# Shaping a minibinder for a Prevotella esterase

An arginine on a loop marks this site on an esterase from unclassified Prevotella, with aromatic side chains and acidic residues elsewhere on the same face. The binder is a helical protein of 89 residues.

Target sequence: MEKTEILINKRNCRMYGNVDANYVLIQPVDEHNLEVLDEEVDMIAGAVDESFLLVAYPIEQWLEELSPWSTPPVFGKQAFGDGAADTLQVIIKQMIPALRDKRVVAKSPIYIIGGYSLAGLFALWVGCQSNMFQAVVAASPSVWFPRWLEFAEHHPQHVKAVYLSLGDREEHTRNQQMVLVGECIRRQYELCQQQVGMSSILEWNPGNHFQQSVERTAKGFIWALRQLSAS

Starting binder: GRNIADIIDEFQEMVEDILREAAKLNAEDDDDDDDDDDDDDDAELREDLADELEMLYWFVMQQHGSQLSSRERAQLYELAMALLRRINR

Co-folded model of the target and the binder:
């Protein structure tokens, strides 16, 4: 898979894929994701025939840039910010037009937003806020985020497919907010299942939040590509 | 940005409660009662504490990792591994 870069918002965004890609996978990433991204892409490319371009958007302030609204610290001393809207505007107003201008994608590609952890929550939020995307990949998403399920109950997804997964030990925590993650992801899945004409899945993985994030994220994109290509 | 010493101090404050609970488990291993039924419960609690420490480490790396050099990230990793070994004694 060809590996290139594009400068978006003064950040070097790594890209994997072929010219004239029919699917564009957009993933907010941290340093760990970047270190193992070759493996993630290899797994996706080995499992699908669809032509895709994966664009990794590097996040510098994780809790600030991916959160839909400010909340006091859930973990440690760092509060969550409300920068998700700005990040989405960067994707829609800067990244997507630049991909079209460079002609690295097909004339009318299908966009998929996805990520792991808080980036998975961001992807779910994007699916509620924008019509640009056809699928959400939310691997081990931070659906315990304060007031998230209350928001999700009143803001349906605009996408055609939603992938959800969670590690089966993730709800085994003493943190009073994060312990709710299993209950929250089951409710998120119920909300998705209630949307007529939308495909959704909830997949359980062995292990905690840290384990096998490469495989878990790749499986989500593989599933989403298969759902959208079968339509 | 923040320097590595401040980030290490933040991480150690976040894990302080985990290490306190692990110290209780290590002290209980000395009891003369030799009740084998408690070993399974202790192993599960140790796994939960280790999972929580790994989660704390990951959050710190996600928040600060892009601001650290490769050497500084390795320093934080080495600290997290040392603390995990203290839990799993």
């Amino acid at each position: 898979m060809e590996k290139t870069e594009i400068l978006i918002n003064k950040r070097n965004c790594r890209m994997y894929g072929n010219v004239d890609a029919n699917y564009v996978l957009i993933q907010p990433v941290d340093e760990h994701n970047l270190e193992v991204l070759d493996e993630e892409v290899d797994m996706i490319a080995g499992a699908v025939d669809e032509s895709f371009l994966l664009v990794a958007y590097p996040i510098e302030q994780w809790l600030e840039e991916l959160s839909p609204w400010s909340t006091p610290p859930v973990f440690g001393k760092q509060a969550f910010g409300d920068g998700a809207a700005d990040t989405l505007q960067v994707i829609i107003k800067q990244m997507i037009p630049a991909l079209r201008d460079k002609r690295v994608v097909a004339k009318s590609p299908i966009y998929i937003i996805g990520g792991y952890s808080l980036a998975g929550l961001f992807a779910l939020w994007v699916g509620c806020q924008s019509n640009m995307f056809q699928a959400v990949v939310a691997a081990s998403p931070s659906v315990w985020f304060p007031r998230w399920l209350e928001f999700a109950e009143h803001h349906p997804q605009h996408v055609k497919a939603v992938y959800l997964s969670l590690g089966d030990r993730e709800e085994h925590t003493r943190n009073q907010q994060m312990v709710l993650v299993g209950e929250c992801i089951r409710r998120q899945y119920e909300l998705c299942q209630q949307q007529v004409g939308m495909s959704s899945i909830l997949e359980w993985n062995p292990g905690n939040h840290f384990q096998q994030s490469v495989e878990r994220t790749a499986k989500g994109f593989i599933w989403a590509l298969r759902q959208l290509s079968a339509s | 940005g923040r320097n590595i010493a401040d980030i290490i101090d933040e991480f150690q404050e976040m894990v302080e409660d985990i290490l306190r609970e692990a110290a209780k488990l290590n002290a209980e291993d000395d009891d003369d009662d030799d009740d084998d039924d408690d070993d399974d419960d202790d192993a599960e609690l140790r796994e939960d504490l280790a999972d929580e420490l790994e989660m704390l480490y990951w959050f710190v790396m996600q928040q600060h990792g892009s601001q650290l050099s490769s050497r500084e990230r390795a320093q934080l990793y080495e600290l997290a591994m040392a603390l995990l070994r203290r839990i799993n004694r």

Every structure and outcome here comes from prediction, and no binding was measured. Each mutant is compared with the parent sequence, the best design up to that point. Changes always refer to the binder.

## 1. G65R

What happens when Gly65, on binder helix 2, becomes arginine?

Prediction: The mutant ranks worse. Glycine only grazes target Glu31, whereas arginine lies against it and forms a salt bridge with Glu35. However, binder Trp58 loses target Tyr116 and Ser117, and binder Glu52 loses Arg174, which may outweigh the gain.

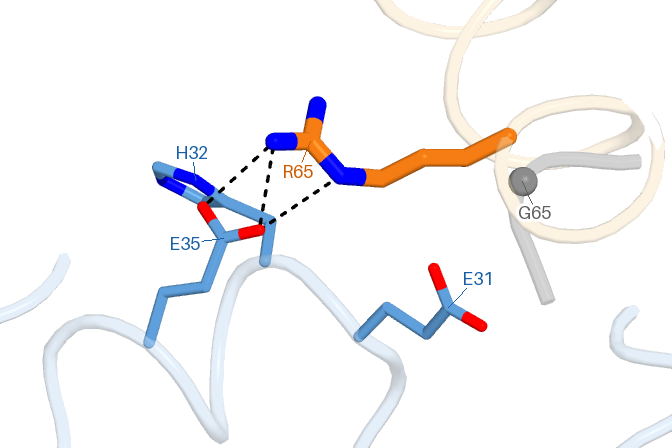
G65R beside target Glu31, His32 and Glu35, with the old side chain gray, the new one orange and target residues blue. Dashes in these pictures mark polar contacts in a single prediction; the text counts only contacts that most of the models share.

## 2. S66Y

How does tyrosine fare at the next position?

Prediction: S66Y is tolerated, ranking about level, and the parent sequence stays. Serine brushes target Glu31 and Glu60. Tyrosine rests against Glu60 and hydrogen-bonds to it, with no evident benefit.

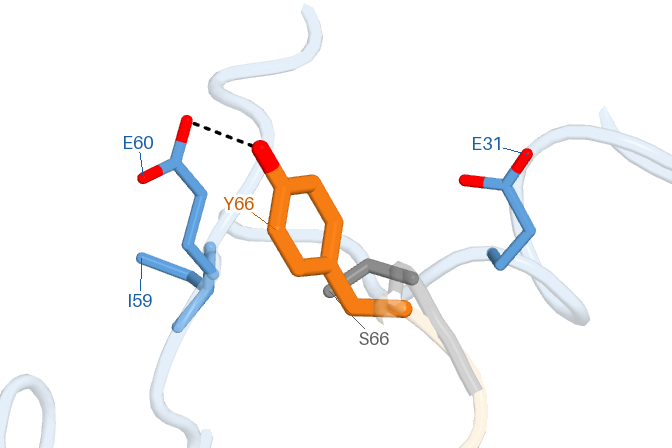
S66Y with target Glu31, Ile59 and Glu60.

## 3. D32E/H64N

What follows from changing a binder loop and helix 2 together?

Prediction: The pair ranks better and becomes the parent sequence. Neither position keeps a consistent hold on the target, before or after, so contacts do not explain the gain. Neither change can be credited alone.

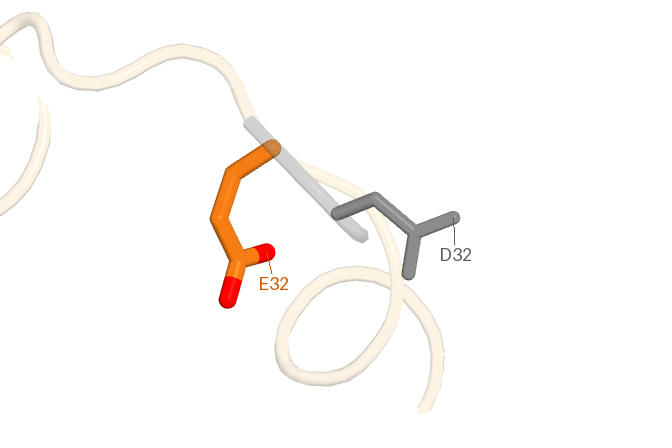
D32E, with the old binder overlaid on the new pose and no target residue near enough to draw.

## 4. L49E

What if Leu49, on helix 2, becomes acidic?

Prediction: L49E is expected to hurt badly. Like leucine, glutamate only skims target Arg174, forming no salt bridge. Binder Asp17 loses its bridge to that arginine, and binder Gln62 lets go of target Asp30.

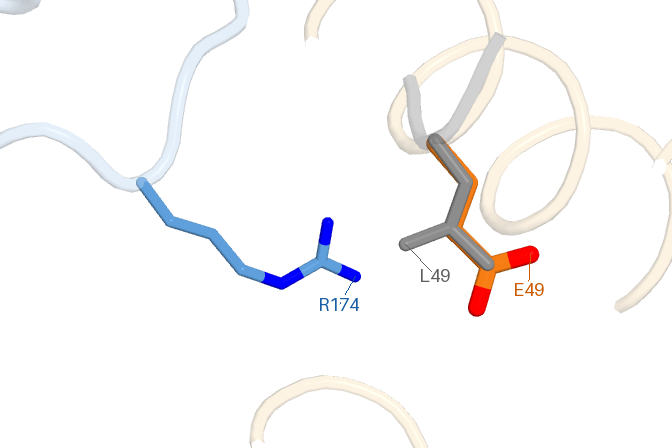
L49E near target Arg174.

## 5. M14I

What does isoleucine do in place of Met14 on helix 1?

Prediction: The mutant ranks far worse. Methionine lies against target Gly76, while isoleucine meets Phe75 instead, and binder Gln63 loses a hydrogen bond to the backbone of target Leu63. The stiffer, branched side chain may seat the helices differently.

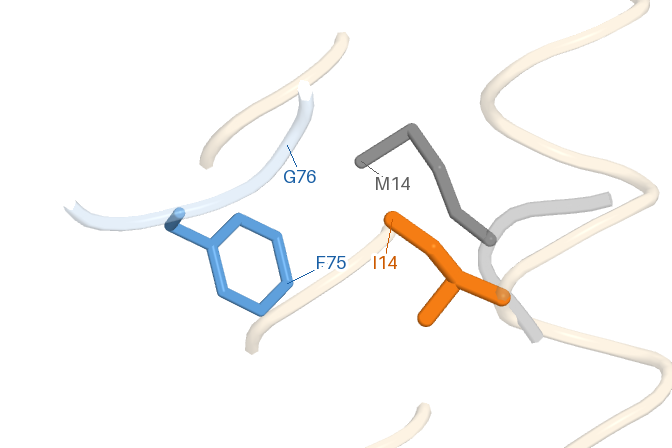
M14I with target Phe75 and Gly76.

## 6. D51V

What comes of exchanging Asp51, on helix 2, for valine?

Prediction: D51V is advantageous and is carried forward. Aspartate forms a salt bridge with target Arg169 and a hydrogen bond with Asn208, and valine simply nestles against Asn208. Meanwhile, target Arg174 trades binder Asp17 for Glu21 and gains Leu45 and Asp48 as neighbours. A nonpolar group may fit better here because it costs less to strip of water.

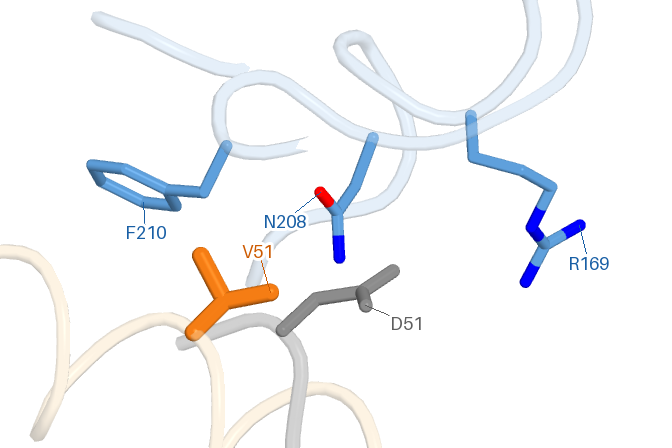
D51V among target Arg169, Asn208 and Phe210.

## 7. V51S

How does serine compare at the same position?

Prediction: V51S ranks worse, so valine stays. Serine hydrogen-bonds to target Asn208 in place of valine's packing, and Arg174 loses binder Glu21, Leu45 and Asp48. With both aspartate and serine behind valine, nonpolar contact seems to matter more here than a hydrogen bond.

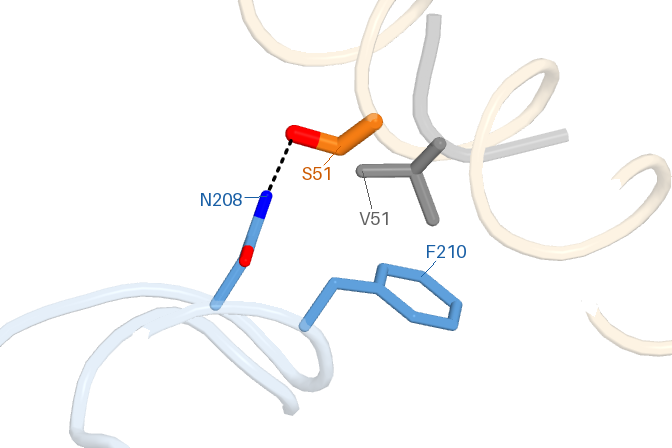
V51S with target Asn208 and Phe210.

## 8. E47P

What is the effect of proline at position 47 of helix 2?

Prediction: E47P is severely damaging, and the binder can no longer be placed reliably. Proline cannot make glutamate's salt bridge with target Arg169, and it lacks the backbone NH that helices use for hydrogen bonding. Either could be responsible.

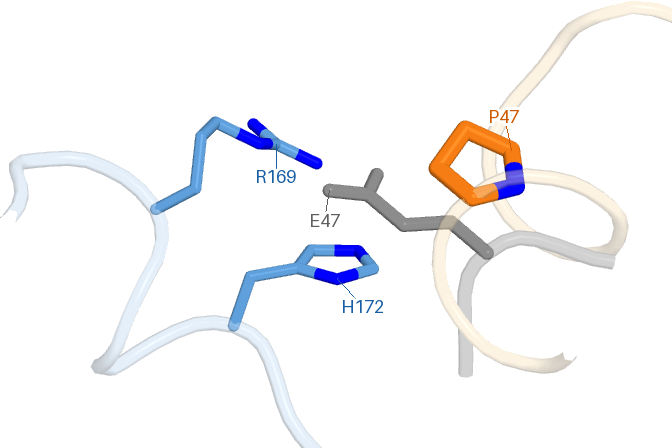
E47P overlaid on the earlier pose, with target Arg169 and His172.

## 9. D48R/Q63R

What about two new arginines on helix 2?

Prediction: This mutant ranks far worse, and its position on the target is uncertain. In the parent sequence, Asp48 sits against target Arg174, while Gln63 hydrogen-bonds to target Gln61 and the backbone of Trp62. Charge repulsion at 48 or lost bonds at 63 could contribute, but the two cannot be separated.

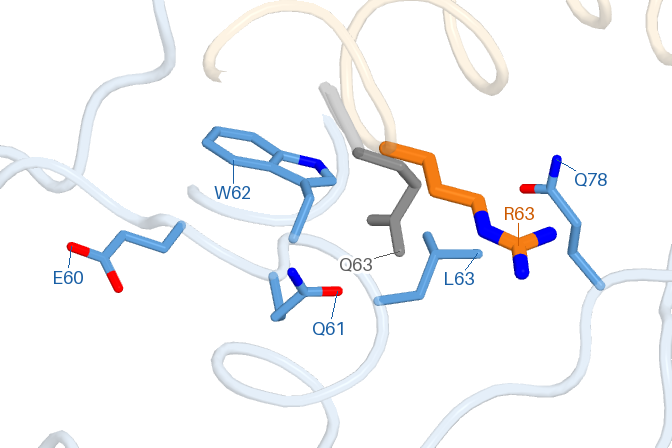
Q63R with target Glu60, Gln61, Trp62, Leu63 and Gln78.

## 10. L49Y

How does an aromatic ring fare at position 49?

Prediction: A large drop follows. Tyrosine presses against target Arg174, which leucine hardly reaches, but binder Glu21 and Leu45 lose that arginine. Since glutamate also fares poorly, leucine's size and hydrophobicity may support the arrangement of the surrounding residues.

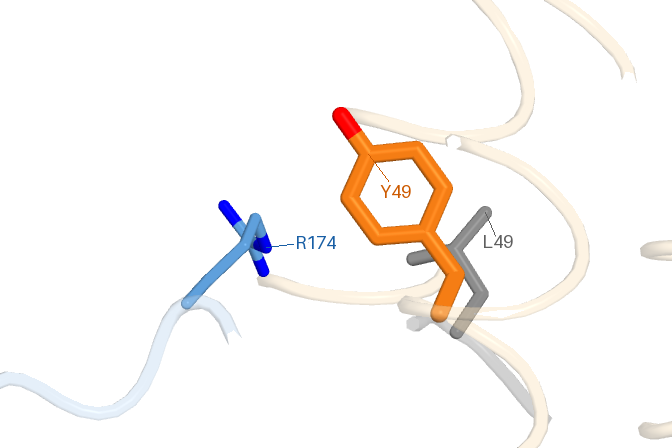
L49Y beside target Arg174.

## 11. L45R

What happens when Leu45, on helix 2, becomes arginine?

Prediction: L45R is expected to hurt greatly. Leucine lies against target Arg174, whereas the new arginine finds no lasting partner, and binder Glu21 and Asp48 also lose Arg174. Giving up leucine's close fit is a plausible cause, perhaps compounded by like charges.

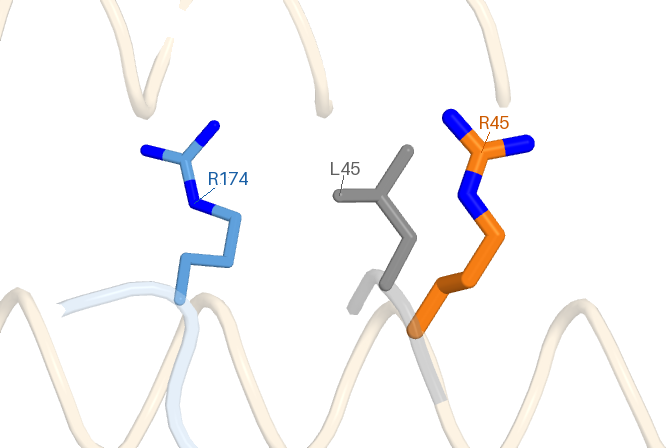
L45R near target Arg174.

## 12. M55W

What does tryptophan do in place of Met55, midway along helix 2?

Prediction: M55W is expected to help and joins the parent sequence. Methionine touches target Phe75, Met178 and Phe210. Tryptophan keeps these and adds His209, suggesting that its broad ring fills this largely hydrophobic pocket more completely.

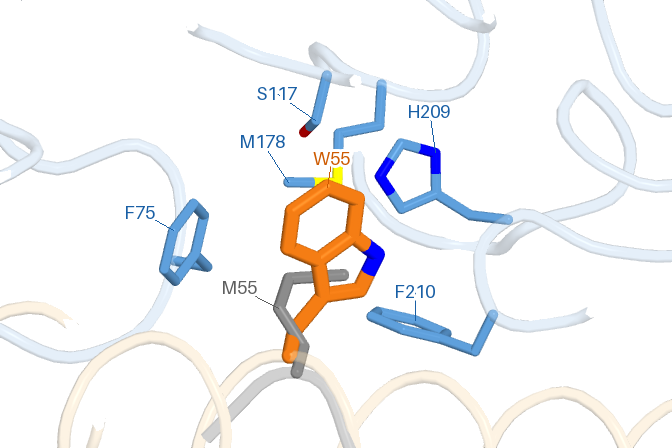
M55W among target Phe75, Ser117, Met178, His209 and Phe210.

## 13. D48L/Q67S

How do leucine at 48 and serine at 67 fare on helix 2?

Prediction: The pair is tolerated but makes no clear difference, and is not kept. Leucine extends aspartate's contact with target Arg174 to His172 and Thr173, while position 67 stays unengaged. A negative charge at 48 appears dispensable, at least in this pairing.

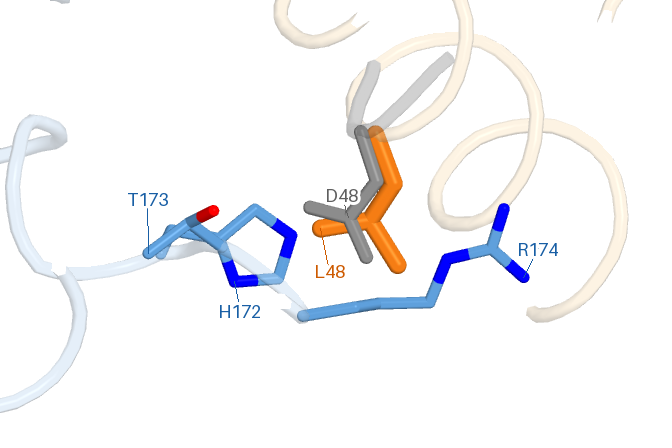
D48L with target His172, Thr173 and Arg174.

## 14. E52S/R73T

What if Glu52 on helix 2 and Arg73 on helix 3 become small and neutral?

Prediction: The mutant ranks far worse. Glu52 pairs with target Arg174, and Arg73 with Glu31 and Glu35, but neither replacement maintains a contact. The binder moves, and its Trp58 leaves target His32 and Phe210. The salt bridges may hold it in register, though each change's share is unknown.

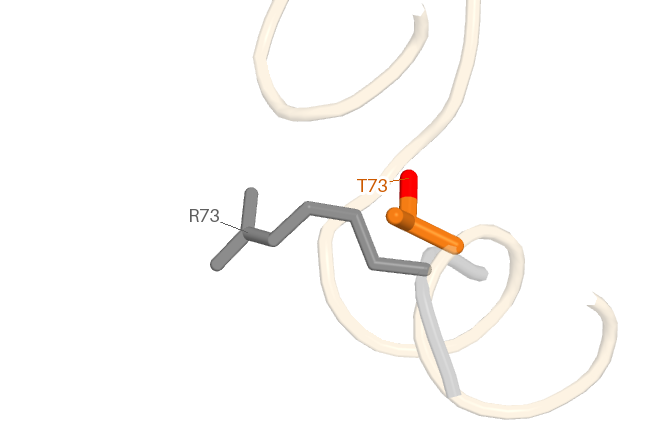
R73T, with the old binder overlaid on the new pose and no target residue near enough to draw.

## 15. R73K

How does lysine compare with Arg73?

Prediction: R73K ranks worse. Lysine keeps the salt bridge to target Glu31 but misses Glu35, and binder Trp58 loses target His32. Arginine's wide guanidinium group seems better able to span both acids.

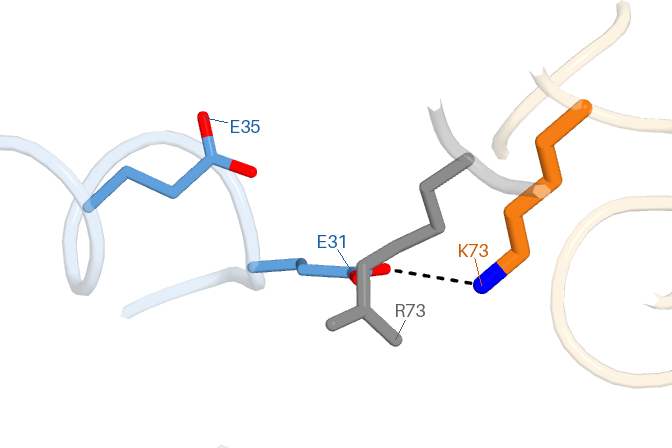
R73K with target Glu31 and Glu35.

## 16. L45F/D48Q

What follows from phenylalanine at 45 with glutamine at 48?

Prediction: Together they are highly damaging. Both positions still touch target Arg174, so local contacts explain little. Farther along, binder Trp58 loses target His32, and binder Gln63 loses backbone hydrogen bonds with Gln61 and Trp62. Neither change can be singled out.

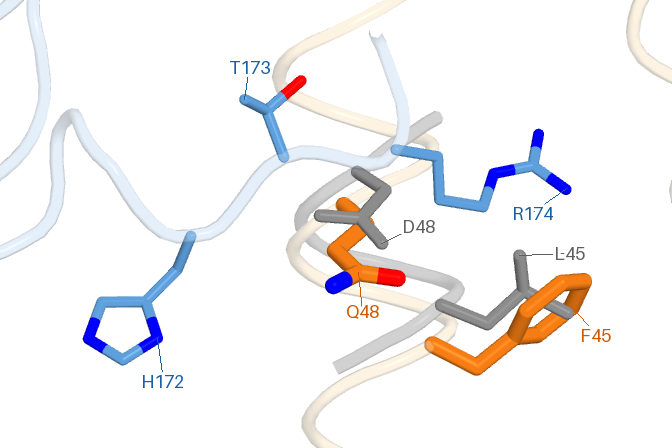
L45F/D48Q with target His172, Thr173 and Arg174.

## What the target wants

The best design carries D32E/H64N/D51V/M55W. It ranks far better than the start, and its interface is predicted with confidence.

Final binder: GRNIADIIDEFQEMVEDILREAAKLNAEDDDEDDDDDDDDDDAELREDLAVELEWLYWFVMQQNGSQLSSRERAQLYELAMALLRRINR

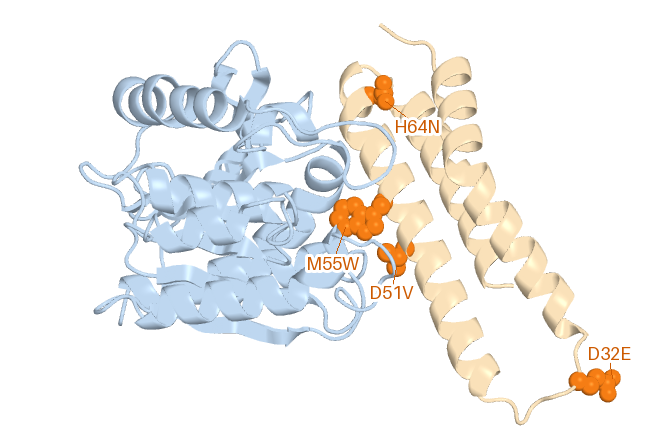
The final complex, with the target pale blue, the binder pale orange and side chains that differ from the start as orange spheres.

The predictions favor an aromatic centre on binder helix 2. Trp55 meets target Phe75, Met178, His209 and Phe210, flanked by binder Trp58 and Phe59. Position 51 prefers a small nonpolar side chain against target Asn208. Binder Gln62 and Gln63 supply hydrogen bonds to target Asp30 and the loop around Trp62, though these glutamines and the flanking aromatics are never varied alone.

Complementary charges frame that centre. Binder Glu21 and Glu52 pair with target Arg174, Glu47 with Arg169, and Arg73 with Glu31 and Glu35. The predictions also favor keeping binder Met14, Leu45 and Leu49.

They argue against proline at 47, arginine at 45 or 65, lysine at 73 and polar residues at 51. They also disfavor gaining a local contact at the expense of established ones elsewhere.